# Minibinder changes against a metal-sensing transcriptional repressor

Target, a metal-sensing transcriptional repressor from Berryella wangjianweii: MDGAAHSAGRDAAPQVDGGSSPDRAPTSAEAGGCACARHKATPRSEELQADLTRRLNRAIGQLGGVKAMLDDNRYCGDVLIQLAAAQSAIRSVSERLLQNHLETCVVEQIQQGNTEVVEEVLSLIRRHQRS

Starting 90-residue binder: GKSFKEEIKDMLQEVINSDDEDKIMETLEELRERLKKKLEDDDDDDDDDDKHAFKLLFVIVKIALRLAPKNGKLIIKIFKKFFRVFLELL

Modelled complex:
């Protein structure tokens, strides 16, 4: 008759944490560039930062719309169209950031004779186009 | 005829294969102008990946034209690496 009850009274659904999280693989390398969590030596201009933020906020808004459509059980085709718009907005942020990186940091490093940055940037370009 | 993408790839190949700096610079200037004109068309079509590649290539061609006169062969060698990547992507 009762089967019972094996239910778990402790739900301690805890935290999702698996211990230490950030796999900072880079922490092991001083690498050809900066290692750890790298920060720019020269801050981005306020104008560029605002532009990147606007583009990123557009992408965030589009993703919020996708989430709302999923919560509303909307037709998958409609969700996919909206998701494509979000992907385009994200790509716009990535493109602008990569263009700035090329025009500033990469030019500077090449002029100083540091060619190690070239392979890193080639990898970034491939990832940007393939994503 | 050739499509715009095929023309750009041919011009990139000419730059990569040449050791004549004057001819390289001439081809880069033509690349800059053609890419500029293509990108001014403003028509964001559905071939979105090619458009993004052309935008990045345009930036790289402009940087190459700015830096190469001063530093010659080393700079040209570096930018040939970039152009080879774009041949793969296009």
């Amino acid at each position: 008759m009762d089967g019972a009850a094996h239910s778990a009274g402790r739900d301690a659904a805890p935290q999702v944490d698996g211990g230490s999280s950030p796999d900072r693989a880079p922490t092991s390398a001083e690498a050809g560039g900066c290692a750890c969590a790298r920060h720019k030596a020269t801050p981005r201009s306020e104008e560029l930062q605002a532009d990147l933020t606007r583009r990123l906020n557009r992408a965030i808004g589009q993703l919020g719309g996708v989430k709302a459509m999923l919560d509303d059980n909307r037709y998958c085709g409609d969700v996919l169209i909206q998701l494509a718009a979000a992907q385009s907005a994200i790509r716009s942020v990535s493109e602008r950031l990569l263009q700035n990186h090329l025009e500033t940091c990469v030019v500077e490093q090449i002029q100083q004779g540091n060619t190690e940055v070239v392979e890193e940037v080639l990898s970034l370009i491939r990832r940007h186009q393939r994503s | 005829g050739k499509s715009f993408k095929e023309e750009i790839k041919d011009m990139l190949q000419e730059v990569i294969n040449s050791d004549d700096e004057d001819k390289i610079m001439e081809t880069l200037e033509e690349l800059r102008e053609r890419l500029k004109k293509k990108l001014e068309d403003d028509d964001d079509d559905d071939d979105d990946d090619d458009k993004h590649a052309f935008k990045l290539l345009f930036v790289i061609v402009k940087i190459a034209l700015r830096l190469a006169p001063k530093n010659g062969k080393l700079i040209i060698k570096i930018f040939k690496k970039f152009f080879r990547v774009f041949l793969e992507l296009l």

Every structure and every effect on binding here was computed, not measured.

## Step 1: lysine 62 to arginine, isoleucine 63 to valine, lysine 70 to glutamate

Engineered into the starting binder, these changes roughly preserved predicted binding. On binder helix 3, Arg62 formed a new salt bridge with target Glu103. The shorter Val63 kept target Val107 but lost Leu102 and Glu103, while binder Leu67 shifted from target Val107 to Ile110. Position 70 had no steady contact either way. The starting design remained the parent.

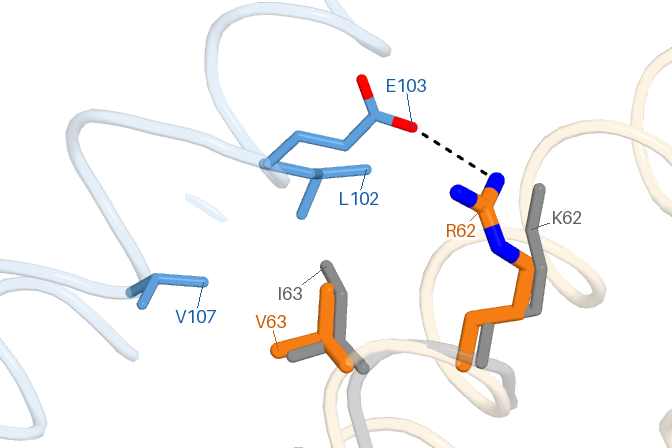
Isoleucine 63 to valine and lysine 62 to arginine near target Leu102, Glu103 and Val107, with old side chains gray, new ones orange and target residues blue. Each close-up shows one of several predicted models, with close polar atoms joined by dashes; the discussion ignores those that don't recur across predictions.

## Step 2: arginine 66 to isoleucine, lysine 81 to arginine, glutamate 88 to arginine

Against the parent, this variant lost heavily on predicted affinity and was dropped. It could not be placed reliably on the target. On binder helix 4, Lys81 had paired with target Glu119, and Glu88 with target Arg126; helix 3's Arg66 had only grazed the target. Arg81 kept its charge, but Arg88 would face another arginine, a plausible source of repulsion.

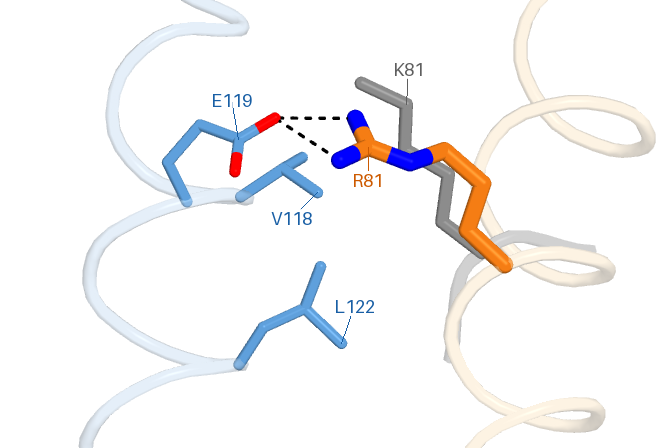
Lysine 81 to arginine, with target Val118, Glu119 and Leu122.

## Step 3: histidine 52 to glutamine, valine 85 to isoleucine, leucine 89 to serine

This set was a clear loser for predicted binding, far behind the parent, which stayed. No dependable bound structure emerged. His52 had lain against target Arg91 and hydrogen-bonded to Glu95, Val85 had touched target Leu122 and Arg126, and Leu89 had rested on target Gln129. Losing the ring, crowding position 85 or shrinking position 89 could each have contributed.

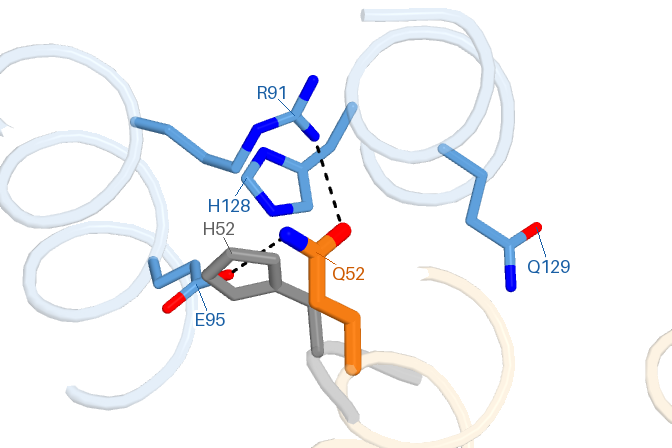
Histidine 52 to glutamine, with target Arg91, Glu95, His128 and Gln129.

## Step 4: leucine 56 to alanine, valine 59 to alanine, leucine 89 to alanine

Introduced into the parent, these alanines were a major setback for predicted binding and were discarded. Leu56 had covered target Leu98, Val59 had met target Gln99, Leu102 and Glu103, and Leu89 had met target Gln129. Trimming them together probably removed too much nonpolar surface, and the binding mode became uncertain.

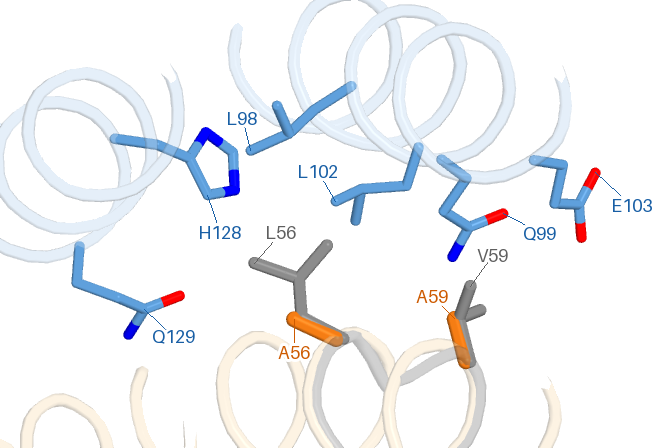
Valine 59 to alanine and leucine 56 to alanine, laid onto the parent's pose near target Leu98, Gln99 and Leu102.

## Step 5: isoleucine 63 to valine, lysine 70 to glutamate

This pair amounted to a neutral change for predicted binding, so the parent stayed. Val63 again kept only target Val107, and Glu70 made no steady contact. This was step 1 without Arg62, and the similar result suggested that its salt bridge had added little.

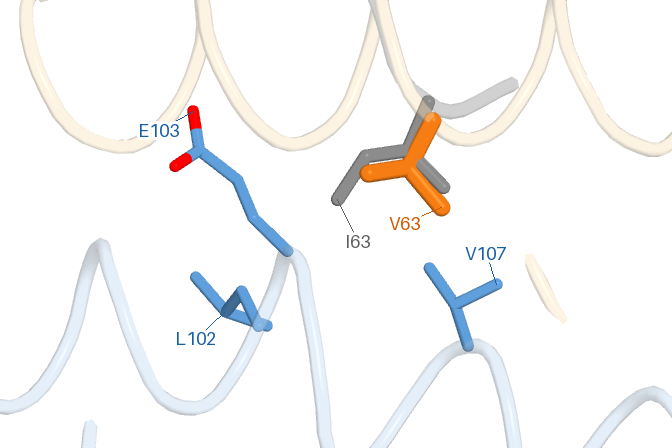
Isoleucine 63 to valine, with target Leu102, Glu103 and Val107.

## Step 6: leucine 56 to asparagine, isoleucine 63 to lysine

In this variant, predicted binding was much weaker than in the parent, and neither change was kept. The model found no convincing complex. Leu56 had sat on target Leu98, and Ile63 on target Leu102, Glu103 and Val107. Lysine might have paired with Glu103, but placing its charge between nonpolar side chains was probably costly.

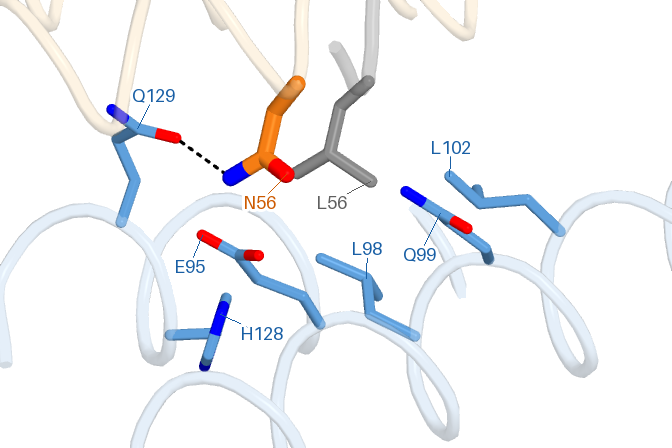
Leucine 56 to asparagine, with target Leu98, Gln99, Leu102 and Gln129.

## Step 7: isoleucine 78 to leucine, valine 85 to alanine

Built into the parent, these helix 4 changes sharply loosened predicted binding and were rejected. Ile78 had fitted against target Ile110 and Val118, and Val85 against target Leu122 and Arg126. Leucine branches differently and alanine leaves a gap, so this surface may depend on shape as well as hydrophobicity. The variant's placement was too uncertain to check.

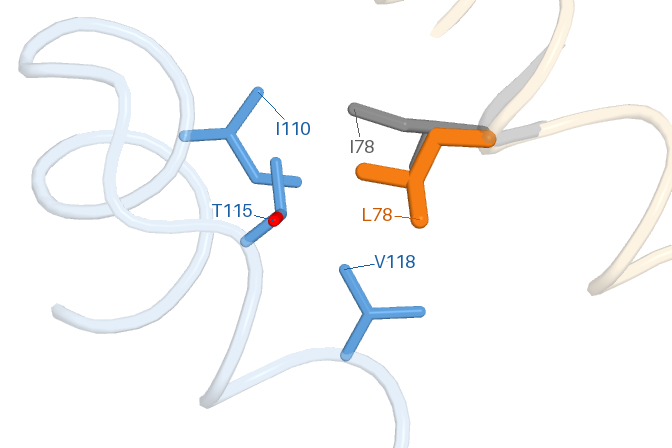
Isoleucine 78 to leucine, laid onto the parent's pose near target Ile110, Thr115 and Val118.

## Step 8: lysine 55 to glutamate, leucine 67 to methionine, leucine 89 to alanine

Compared with the parent, this variant lost badly on predicted affinity, lacked a trustworthy pose and was set aside. Lys55 had formed a salt bridge with target Glu95, which glutamate would be expected to repel. Leu67's packing against target Val107 and Gln111, and Leu89's against target Gln129, may also have suffered.

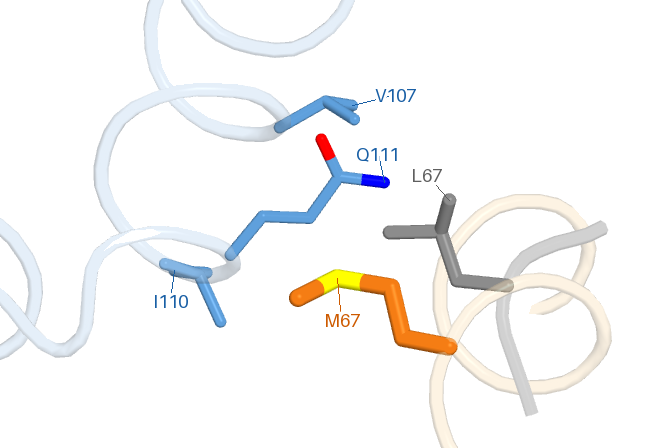
Leucine 67 to methionine, with target Val107, Ile110 and Gln111.

## Step 9: glutamate 26 to arginine, leucine 56 to threonine, leucine 74 to arginine

This set was a winner for predicted binding and became the new parent. Thr56 gave up leucine's contact with target Leu98 and hydrogen-bonded to target Gln129, as did the backbone of binder Ala53. On helix 4, where Leu74 had made no steady contact, Arg74 reached the backbone of target Ile110. Position 26, on helix 2, stayed off the interface. The new hydrogen bonds may have anchored both ends of the site, though no change was tested alone.

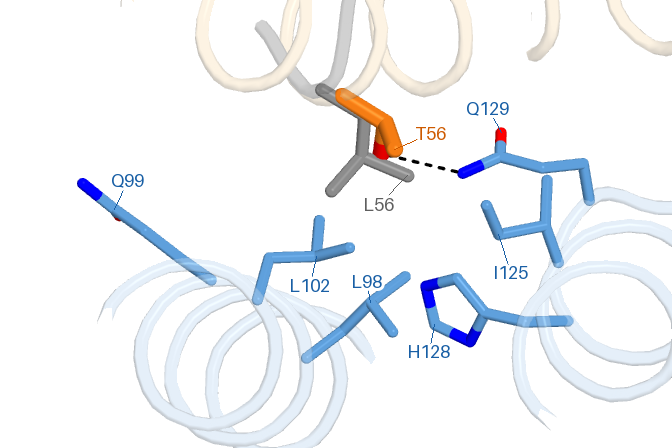
Leucine 56 to threonine, with target Leu98, Ile125 and Gln129.

## Step 10: histidine 52 to glutamine, isoleucine 63 to valine, leucine 67 to alanine

Introduced into the new parent, these changes were a severe setback for predicted binding and were not kept. The complex was poorly defined. His52 had hydrogen-bonded to target Arg91 and Glu95, while Ile63 and Leu67 had both covered target Val107. Val63 had been tolerated earlier, so suspicion fell on Gln52, Ala67 or the joint thinning of that cover.

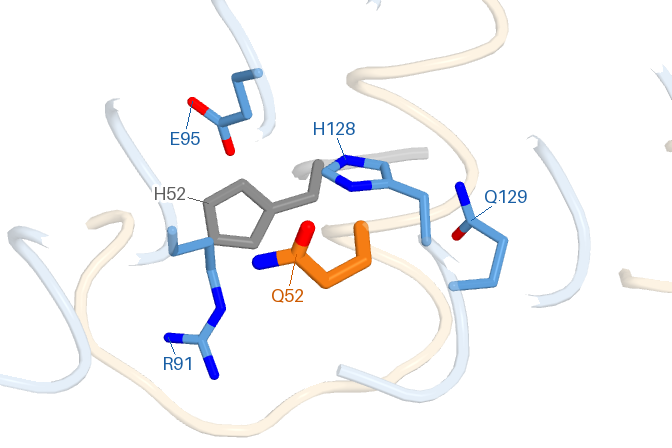
Histidine 52 to glutamine, with target Arg91, Glu95, His128 and Gln129.

## Step 11: lysine 55 to alanine, phenylalanine 82 to tyrosine, leucine 89 to histidine

This trio was a steep downgrade to predicted binding, with no reliable docking, and the parent stayed. Phe82 on helix 4 had nestled among target Val118, Val121, Leu122 and Ile125, where a tyrosine hydroxyl would probably lack a partner. Ala55 also removed the charge facing target Glu95, and His89 replaced the leucine on target Gln129.

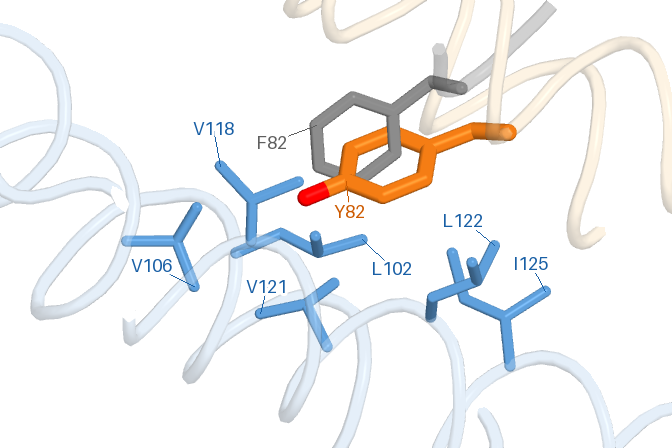
Phenylalanine 82 to tyrosine, with target Val118, Val121, Leu122 and Ile125.

## Step 12: histidine 52 to methionine, alanine 53 to isoleucine, phenylalanine 86 to leucine

In this variant, modelled binding was far weaker than in the parent, which was retained. Met52 touched target Glu95 and His128 but lost histidine's hydrogen bonds. Ile53 leaned on target Gln129 without the earlier backbone hydrogen bond. Leu86 kept phenylalanine's contact with target Ile125, and binder Ile63 lost target Glu103. Nonpolar packing apparently did not make up for the lost polar contacts.

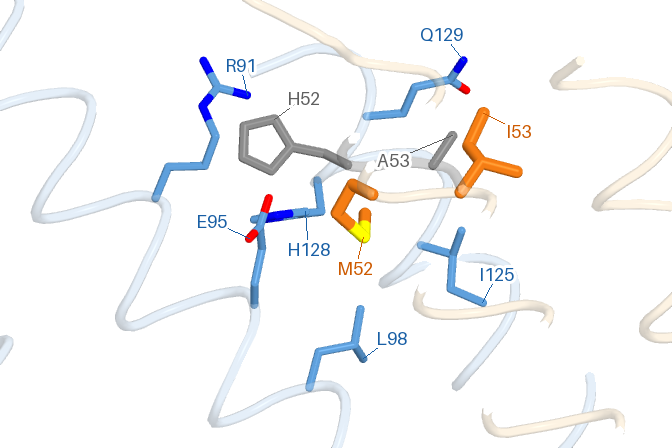
Histidine 52 to methionine and alanine 53 to isoleucine, with target Arg91, Glu95, His128 and Gln129.

## Step 13: threonine 56 to isoleucine, arginine 66 to valine, phenylalanine 82 to glutamine

Engineered into the parent, these changes greatly loosened predicted binding and were dropped. The binder's position became unclear. Ile56 lacked the hydroxyl that could bond to target Gln129, and Gln82 offered a polar amide to the nonpolar patch around target Leu122. Either could have mattered more than losing Arg66's marginal contact with target Glu103 and Val107.

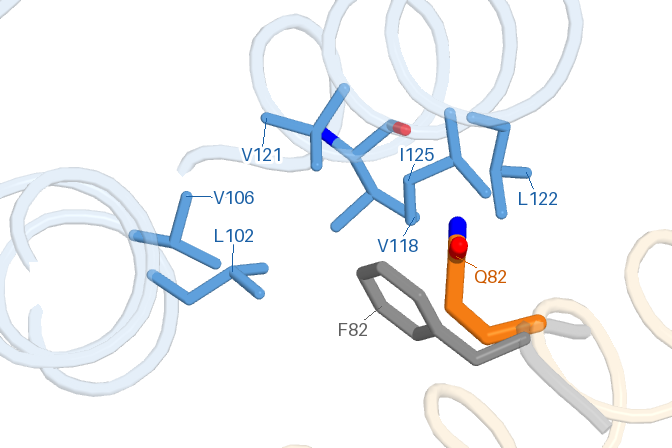
Phenylalanine 82 to glutamine, laid onto the parent's pose near target Val118, Val121, Leu122 and Ile125.

## Step 14: isoleucine 60 to methionine, isoleucine 63 to tyrosine

Against the parent, this variant lost by a wide margin on predicted affinity and was discarded. Both isoleucines had pressed on target Leu102, with Ile63 also reaching Glu103 and Val107. Longer side chains may have held the helices apart, although no credible complex was available to confirm this.

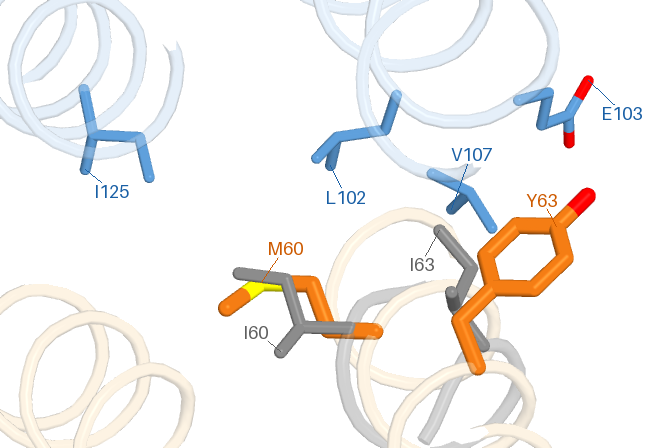
Isoleucine 63 to tyrosine and isoleucine 60 to methionine, with target Leu102, Glu103, Val107 and Ile125.

## Step 15: aspartate 47 to asparagine, histidine 52 to leucine, phenylalanine 82 to histidine

This set was a heavy loser for predicted binding, leaving the pose unresolved and the parent in place. Asp47, in a binder loop, had made no steady contact. Leu52 could not replace histidine's hydrogen bonds to target Arg91 and Glu95, and the smaller, polar ring of His82 probably suited target Val121 and its nonpolar neighbours poorly.

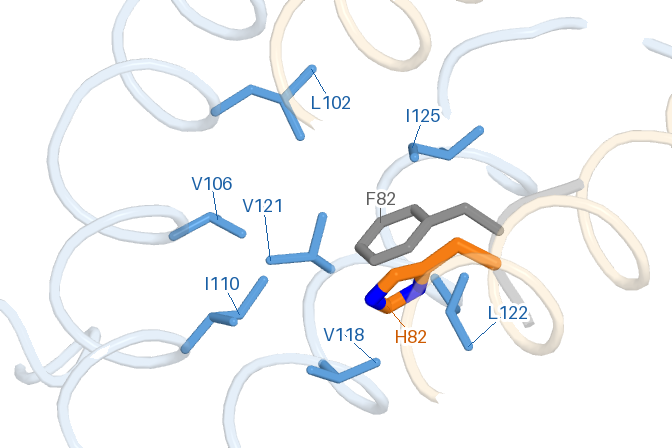
Phenylalanine 82 to histidine, laid onto the parent's pose near target Val118, Val121, Leu122 and Ile125.

## Step 16: histidine 52 to arginine, isoleucine 60 to valine

Introduced into the parent, this pair was an improvement for predicted binding and was carried forward. Arg52 gave up the hydrogen bonds to target Arg91 and Glu95, lay against target His128 and bonded to the backbone of Gln129. Binder Asp49 also gained a backbone hydrogen bond to that glutamine. Val60 only brushed target Leu102. The new bonds may have outweighed both the reduced packing and the like charge of nearby target Arg91.

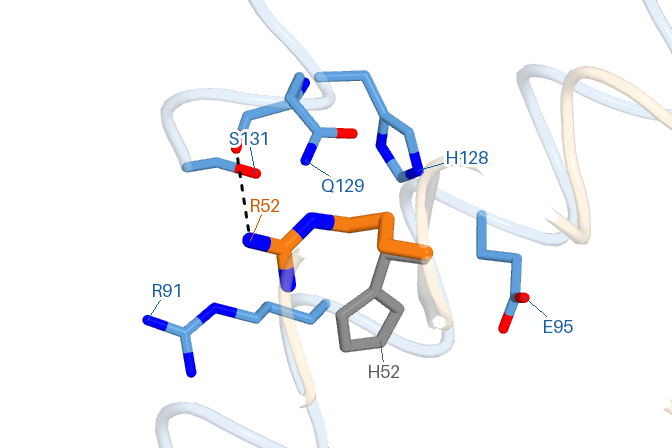
Histidine 52 to arginine, with target Arg91, Glu95, His128 and Gln129.

## Step 17: aspartate 49 to alanine, isoleucine 63 to valine, asparagine 71 to aspartate

These changes were an upgrade to predicted binding, and all were kept. Ala49 retained the backbone hydrogen bond to target Gln129, and loop position 71 stayed out of contact. Val63 lost target Leu102 but held Glu103 and Val107. Binder Val60 now packed against target Leu102, and binder Arg66 bonded to the backbone of target Glu103 and met Val107, which binder Leu67 released. Helix 3 may have settled more snugly, but Val63 had brought no gain earlier and could not be credited alone.

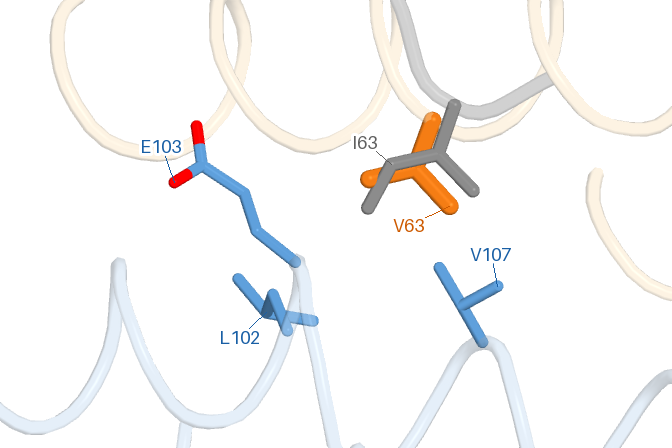
Isoleucine 63 to valine, with target Leu102, Glu103 and Val107.

## What the target wants from a binder

The best design combined steps 9, 16 and 17, with a confidently modelled interface and far better predicted binding than the start.

Final binder: GKSFKEEIKDMLQEVINSDDEDKIMRTLEELRERLKKKLEDDDDDDDDADKRAFKTLFVVVKVALRLAPKDGKRIIKIFKKFFRVFLELL

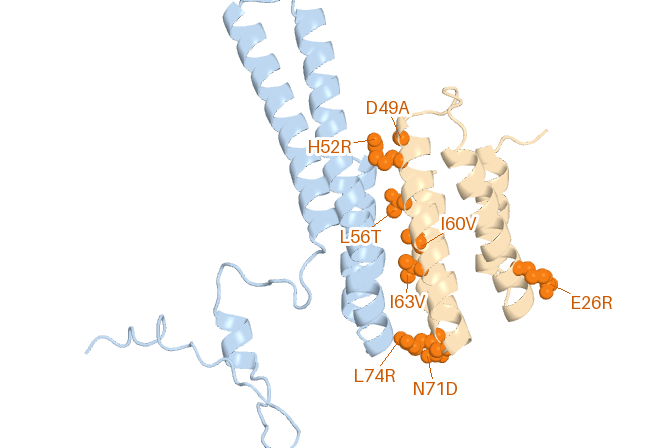
The final complex, with the target pale blue, the binder pale orange and side chains that differ from the start as orange spheres.

The predictions favored a nonpolar core on binder helices 3 and 4. Compact valines at 59, 60 and 63 covered target Leu102, Glu103 and Val107. Leu67, Ile78 and Phe79 met target Ile110, while Phe82, Val85 and Phe86 covered the target's face from Val118 to Arg126.

Around that core, they favored hydrogen-bond donors and complementary charges. Binder Arg52 and the backbones of Ala49 and Ala53 bonded to target Gln129, which Leu89 also touched; the small Thr56 ended up against target Ile125. Binder Arg66 and Arg74 reached the target's backbone, and Lys55, Lys81 and Glu88 paired with target Glu95, Glu119 and Arg126, respectively.

The predictions disfavored variants with reversed charges at binder positions 55 or 88, polar groups at 82, lysine or tyrosine at 63, nonpolar residues at 52, or alanine at 59, 67, 85 or 89. Each came with other changes, so these remained cautions rather than isolated effects.